Tuning a nanobody against a Vibrionaceae pilin

The landmark of this site is a tryptophan on one of the target's strands, with a glycine and a lysine just before it in the chain. The target is a pilin from Vibrionaceae, possibly just one domain of it, and the binder is a nanobody (VHH). All the structures here are computed, and every effect comes from a model's assessment of the interface, with nothing measured.

Target sequence: MNEWKKGLVLFSAMLSPLAMADWQVDVNFEIDRAGKHQRAQSSVSLIPGEETILFENSQQHGVLIGKAELLEVTADEVKISLLIQEQCSDGKWRTIMSPVVQAGLNAPTSIECANTQRDELASLKVEITSV

Starting nanobody: QVQLQESGGGLVQAGGSLRLSCAASGRTSSIDVMGWFRQAPGKEREFVAAVAWGSGSTYNADSVKGRFTISRDNAKNTVSLQMNSLKPEDTAVYYCAALRLRPGPDSDYDYWGQGTQVTVSS

This is the structural model for those sequences.
Amino acid sequence: MNEWKKGLVLFSAMLSPLAMADWQVDVNFEIDRAGKHQRAQSSVSLIPGEETILFENSQQHGVLIGKAELLEVTADEVKISLLIQEQCSDGKWRTIMSPVVQAGLNAPTSIECANTQRDELASLKVEITSV
Amino acid sequence: QVQLQESGGGLVQAGGSLRLSCAASGRTSSIDVMGWFRQAPGKEREFVAAVAWGSGSTYNADSVKGRFTISRDNAKNTVSLQMNSLKPEDTAVYYCAALRLRPGPDSDYDYWGQGTQVTVSS
């Protein structure tokens, strides 16, 4: 069985090695609000089509959760959905950022998001590698 | 299609303790957060405590901090609320709730139990 094939188009072999490959995502999340700076880092394996928790950080003022799903994989590019949310004091959850990123393998991508009403600047760095 | 079933409610004297339990069943693998809310007669439902399912990270409302402890048991798909130093103002129906995080506007919880009554007498 081949270890690696280009894209899901090779499904005619019924045992596509791409569907069996390991994908790793490295994320670095930072948020600055009202002079406070917070970070979360993660390196996790992804399974295409499955939601994966990137991090779940207990903070003094709530829980911060990052989640990802690998939506599409080709030989050279990936499409990944990311979700960063935090818990509010009323127990509900607020979205900090929810980008969908199309990027090359082994190529870091950065996304910034500002919320001027909350004096908030968030930054997410993402890199996907195959093994 | 998650079902939540609370247990452990009852009548207790002020200063006493109770432990609530919530069993989750169905498609529980998609749940990211579980928690407890409560509603006293004539009041709006209020947040009590929550736990992130993967890590066990927790957050308690200020009104119960230091007195209540939320915990989870992944093997049994349960979340528990240990309530110590109970006060008459803790009297309420306690609801278990569960949430799958997803993109979009701020989220309320997706799944709710039927509630269990806690009554704290003076």
């Amino acid at each position: 069985m081949n270890e690696w094939k280009k894209g899901l188009v090779l499904f005619s072999a019924m045992l596509s090695p791409l569907a069996m490959a390991d994908w790793q995502v490295d994320v670095n999340f930072e948020i600055d609000r009202a002079g406070k700076h917070q970070r979360a880092q993660s390196s996790v394996s992804l399974i295409p089509g499955e939601e994966t928790i990137l991090f779940e950080n207990s903070q003094q003022h709530g829980v911060l959760i990052g989640k990802a799903e690998l939506l599409e994989v080709t030989a050279d590019e990936v499409k990944i959905s990311l979700l960063i949310q935090e818990q509010c004091s009323d127990g509900k959850w607020r979205t900090i950022m929810s980008p969908v990123v199309q990027a090359g393998l082994n190529a870091p991508t950065s996304i910034e998001c500002a919320n001027t009403q909350r004096d908030e600047l968030a930054s997410l760095k993402v890199e996907i590698t195959s093994v | 299609q998650v079902q939540l079933q609370e247990s452990g409610g009852g009548l207790v004297q002020a200063g006493g303790s109770l432990r609530l339990s919530c069993a989750a069943s169905g498609r529980t693998s998609s749940i990211d957060v579980m928690g407890w809310f409560r509603q006293a007669p004539g009041k709006e439902r209020e947040f009590v405590a929550a736990v992130a399912w993967g890590s066990g990270s927790t957050y308690n409302a200020d009104s119960v901090k230091g007195r209540f402890t939320i915990s989870r048991d992944n093997a049994k798909n349960t979340v528990s609320l240990q309530m110590n130093s109970l006060k008459p103002e803790d009297t309420a129906v306690y609801y278990c709730a569960a949430l799958r995080l997803r993109p979009g506007p701020d989220s309320d919880y997706d799944y709710w139990g039927q509630g269990t009554q806690v009554t704290v007498s003076s």

Numbering is sequential along each chain, with no antibody scheme applied. The tryptophan is target W93, and at the start the binder meets it with V33 from CDR1 and several CDR3 residues. CDR2 lies over target E56 and the stretch from H61 to V63. Each mutant is built on the best design so far and compared with it.

1. Introducing G54R in CDR2 is predicted to leave binding about where it is. The binder's G54 makes a backbone hydrogen bond to target E56. The arginine gives that up and rests against target I53, with no salt bridge to the glutamate, while binder Y59 loses touch with target S89. The gains and losses seem to cancel, and G54 stays.

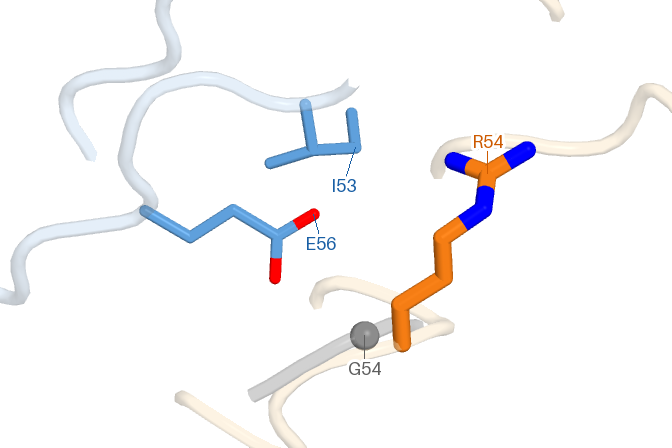
G54R beside target I53 and E56, with the old side chain in gray, the new one in orange and target residues in blue. The close-ups each come from a single predicted structure, whose polar contacts are dashed; the text follows the consensus of the predictions, so the two can differ.

2. Per the model, Y109D in CDR3 probably lowers affinity sharply. The tyrosine lies against target W93 and hydrogen bonds to the backbone of target G91, whereas the mutant has no reliable docked position. Aspartate is short and charged, so it presumably can neither cover the tryptophan nor reach that backbone. Y109 is kept.

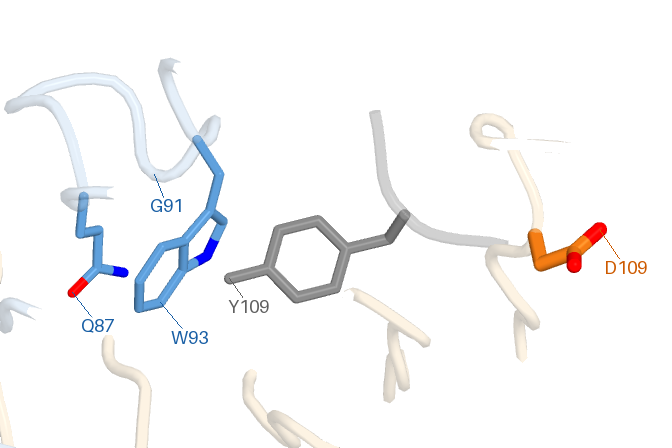
Y109D laid onto the earlier design's pose, with target Q87, G91 and W93.

3. Carrying V33K in CDR1, the binder is expected to bind far less well than the best design so far. V33 gives target W93 a small hydrophobic neighbor, and with lysine there the model cannot place the binder with confidence. Length, charge or both could be responsible, since a lysine in a snug spot needs room and pays to shed its water.

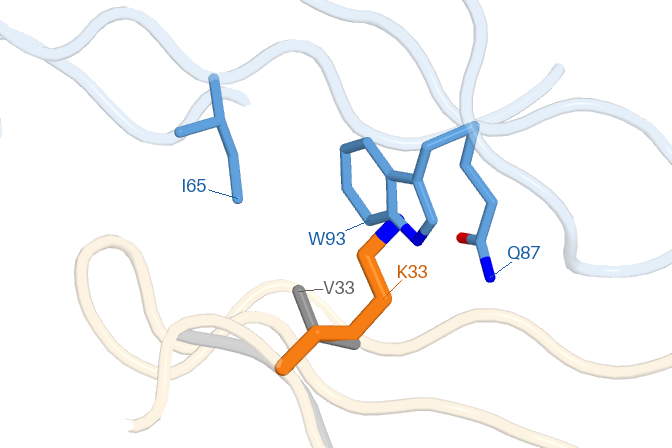
V33K laid onto the earlier design's pose, with target I65, Q87 and W93.

4. V33M against the best design so far is a large predicted advantage to the existing design. Again the valine's contact with target W93 gives way to an uncertain complex. Methionine is uncharged and hydrophobic, so charge alone cannot explain both results at this position. The likelier reading is that the space suits a short, branched side chain, and V33 remains.

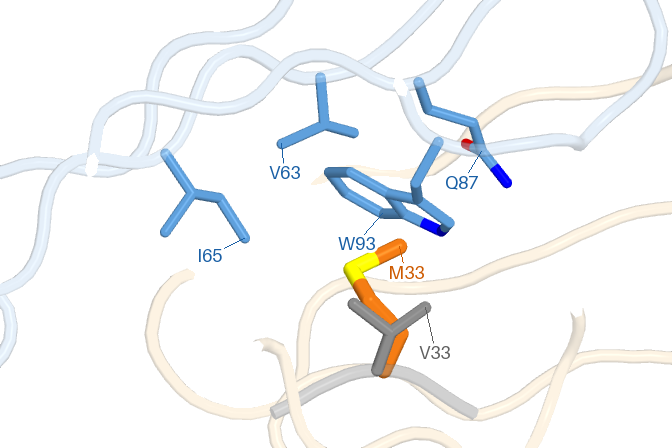
V33M with target V63, I65, Q87 and W93.

5. With L99D applied in CDR3, predicted binding is greatly reduced. L99 is another hydrophobic neighbor of target W93, and the aspartate mutant finds no convincing binding mode. A carboxylate is probably a poor fit beside the tryptophan's ring, particularly if it is partly buried. The replacement is dropped.

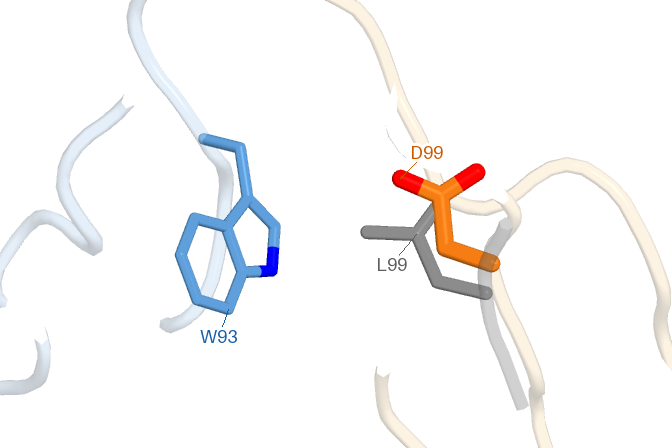
L99D next to target W93.

6. Introducing Y59H in CDR2 should, by the model, leave binding intact. The tyrosine touches target H61, G62, Q87 and S89. Histidine keeps all of these except S89 and adds a hydrogen bond to the H61 backbone. A smaller, more polar ring seems to suit this polar patch equally well, but with no gain it is not carried forward.

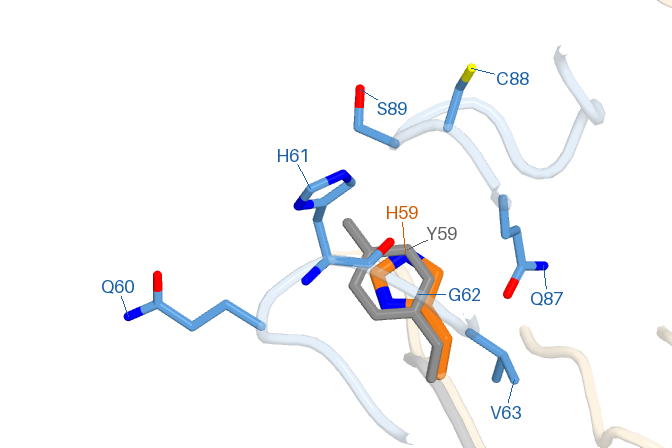
Y59H among target H61, G62, Q87, S89 and their neighbors.

7. Per the model, Y109F probably lowers affinity, though less drastically than aspartate does. Removing just the hydroxyl costs the hydrogen bond to the backbone of target G91, and the remaining ring only grazes G91 and W93. I infer that the hydroxyl holds the ring in place against the tryptophan, so the tyrosine needs both parts. It stays.

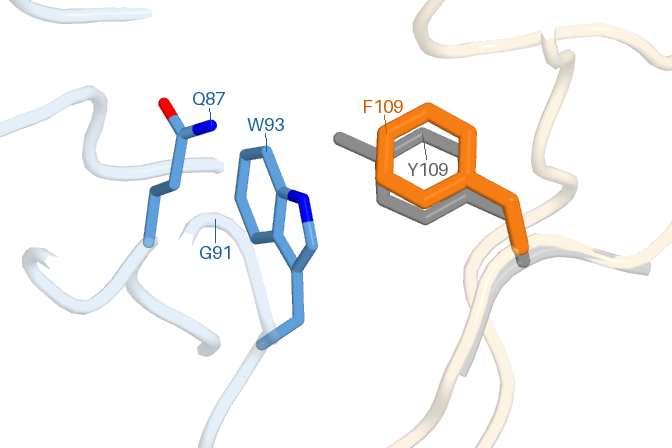
Y109F with target Q87, G91 and W93.

8. Carrying L101I in CDR3, the binder is essentially unchanged in predicted binding. The leucine nestles against target I65, Q85 and W93, and its backbone hydrogen bonds to target K67. Isoleucine keeps that bond and the I65 contact, but leans toward target K67 and L83 in place of Q85 and W93. Binder Y59 also lets go of target S89. Either branched hydrophobe apparently fills the spot, and the leucine is retained.

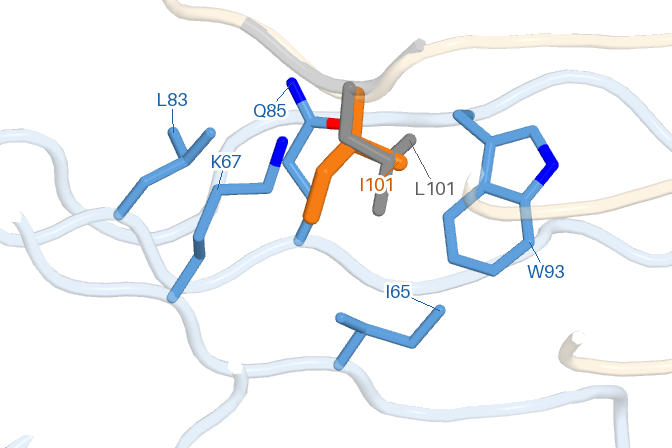
L101I with target I65, K67, L83, Q85 and W93.

9. L101H against the best design so far comes out heavily in favor of the existing design in the prediction. No dependable complex replaces the one in which leucine sits among target I65, Q85 and W93. Histidine is flat and polar, and probably matches this largely hydrophobic surface much less well than leucine or isoleucine. It is discarded.

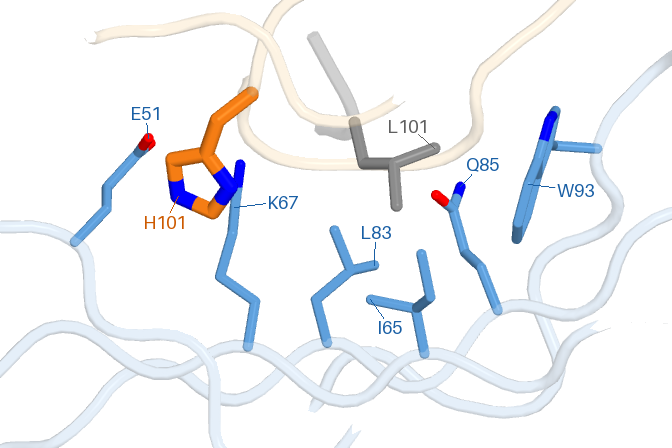
L101H laid onto the earlier design's pose, with target I65, K67, L83, Q85 and W93.

10. With Y59F applied, modelled binding is maintained. Phenylalanine still lies against target H61, G62 and Q87, losing only S89. The same tyrosine-to-phenylalanine change hurts at binder position 109, where the tyrosine makes a hydrogen bond. Here the hydroxyl seems dispensable, and the best design so far stays as it is.

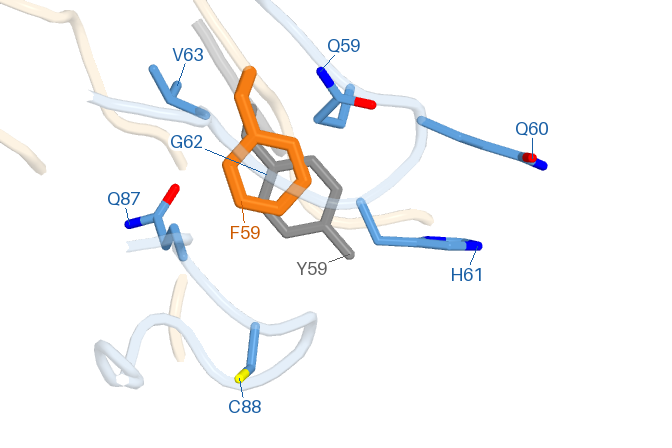
Y59F with target H61, G62, Q87 and nearby residues.

11. Introducing L101G is predicted to lower binding severely. Glycine removes the side chain that meets target I65, Q85 and W93, and the binder's placement becomes uncertain. It could in principle still make the backbone hydrogen bond to target K67, which suggests that the hydrophobic bulk matters in itself. Extra loop flexibility may also contribute. L101 stays.

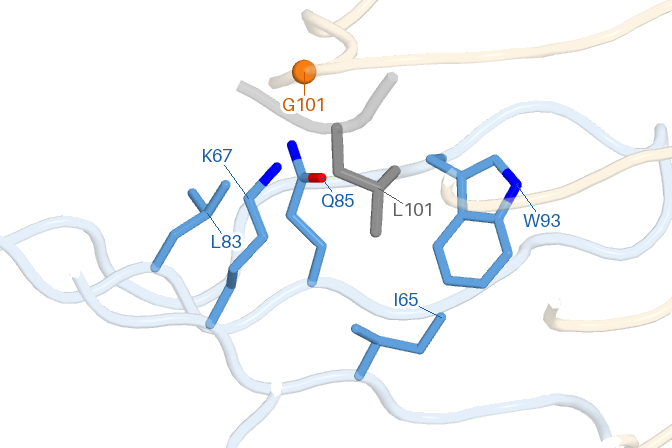
L101G laid onto the earlier design's pose, with target I65, K67, L83, Q85 and W93.

12. Per the model, Y59D probably does not alter affinity. Of the tyrosine's partners, aspartate keeps only target G62, and it hydrogen bonds to that residue's backbone. Elsewhere, binder F47 reaches target Q87, binder S55 gains a hydrogen bond to the backbone of target E56, and the backbone of binder T58 bonds to target S58. These additions may make up for the missing ring. The mutant is not adopted.

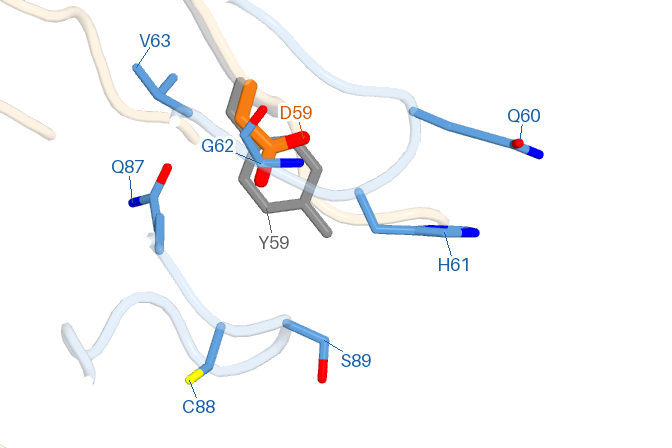
Y59D with target H61, G62, Q87, S89 and their neighbors.

13. Carrying R102M in CDR3, the binder is predicted to bind about as well as the best design so far. R102 meets the target through a backbone hydrogen bond to Q85, and methionine makes the same bond. The arginine's charge therefore seems to contribute little, though nothing is gained by removing it and R102 is kept.

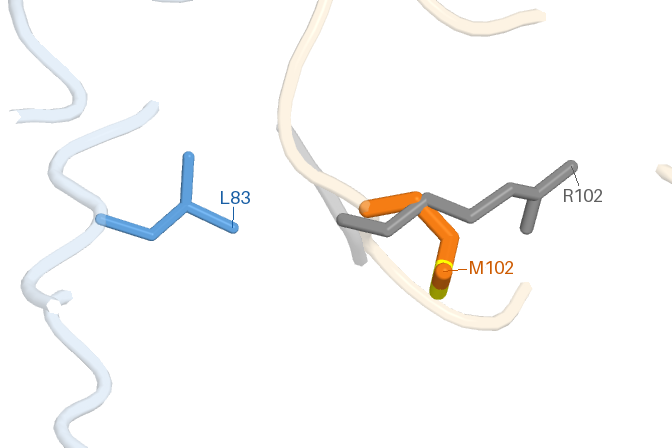
R102M near target L83.

14. L99V against the best design so far is a clear predicted advantage to the mutant. The shorter valine only brushes target W93, where leucine sits firmly against it. Meanwhile binder S107 gains a hydrogen bond to target Q85, and binder Y109 settles against target G91. Binder Y59 loses target S89, and binder P103 loses target L83. Perhaps a smaller side chain that is still nonpolar, unlike aspartate, lets CDR3 seat itself better. L99V is carried forward.

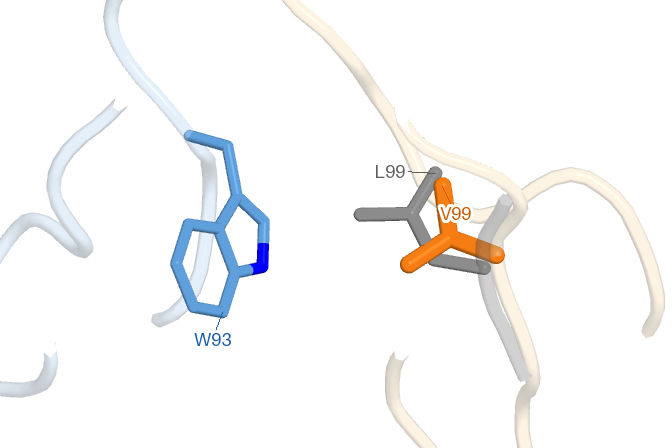
L99V next to target W93.

15. With Y59Q applied on top of L99V, predicted binding is enhanced. In this background the tyrosine touches target H61, G62 and Q87 and hydrogen bonds to the H61 backbone. Glutamine keeps only the G62 and Q87 contacts, while over in CDR3 the backbone of binder G104 gains a hydrogen bond to target S98. The local contacts do not explain the improvement, although a small shift of the whole binder might. Y59Q joins the best design so far.

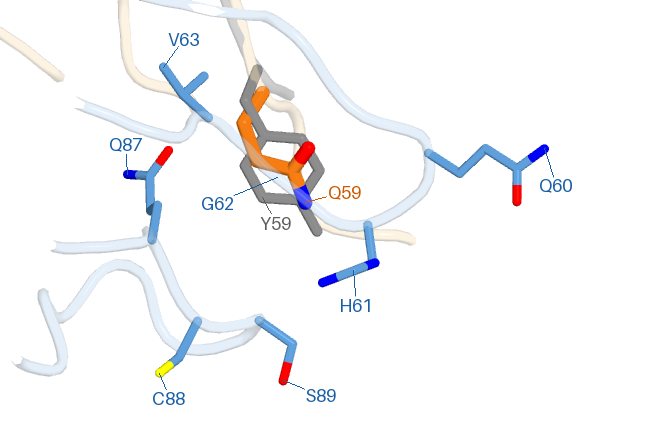
Y59Q with target H61, G62, Q87, S89 and their neighbors.

16. Introducing G104N in CDR3 is expected to lower binding. The glycine's backbone hydrogen bonds to target T95 and S98, whereas asparagine has no consistent contact with the target. Binder P105 also loses its bond to target T95, and binder S57 comes off target V63. Binder R102 regains its backbone bond to target Q85 and binder P103 returns to target L83, but these apparently do not compensate. The loop probably needs glycine's small size or backbone freedom here, so G104 stays.

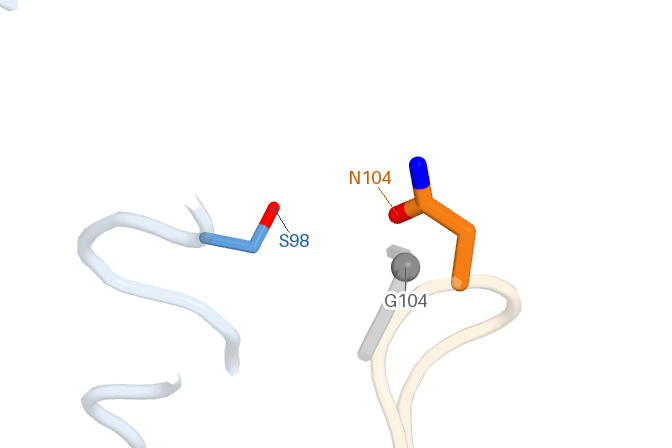
G104N near target S98.

The best design overall carries L99V and Y59Q. It is predicted to bind far better than the starting nanobody, although the model is only moderately confident in the interface.

Final nanobody: QVQLQESGGGLVQAGGSLRLSCAASGRTSSIDVMGWFRQAPGKEREFVAAVAWGSGSTQNADSVKGRFTISRDNAKNTVSLQMNSLKPEDTAVYYCAAVRLRPGPDSDYDYWGQGTQVTVSS

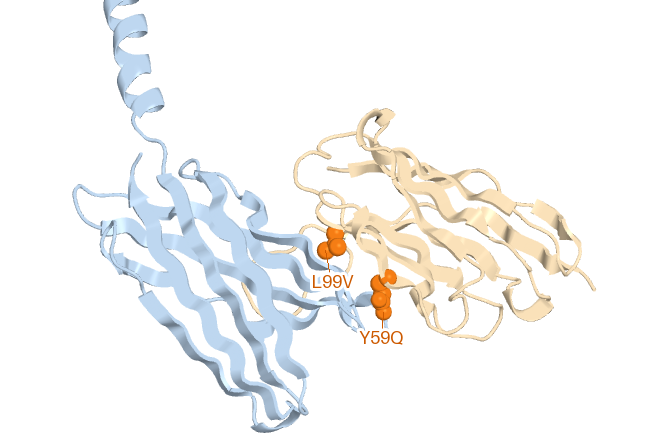
The whole final complex, with the target in pale blue, the binder in pale orange and the side chains at L99V and Y59Q as orange spheres.

What the predictions favor against this target is, above all, a close fit around its W93. On the binder, that means a compact valine at 33, a branched hydrophobe such as leucine or isoleucine at 101 to cover target I65, and a tyrosine at 109 that can both lie against the tryptophan and hydrogen bond to the G91 backbone. Binder position 99 prefers a small nonpolar residue, with valine ahead of leucine even though it touches the target less.

The predictions also favor glycine at binder 104, within a stretch of CDR3 that hydrogen bonds to target Q85, W93, T95 and S98, largely through its backbone. Binder positions 54, 59 and 102 look more forgiving. Glutamine gives the only gain at 59, but it is also the only replacement there tried alongside V99. The salt bridges from binder D32 to target K67 and from binder R100 to target E51 persist, though neither is tested. The things to avoid are long side chains at 33, aspartate at 99 or 109, losing the hydroxyl at 109, histidine or glycine at 101, and asparagine at 104.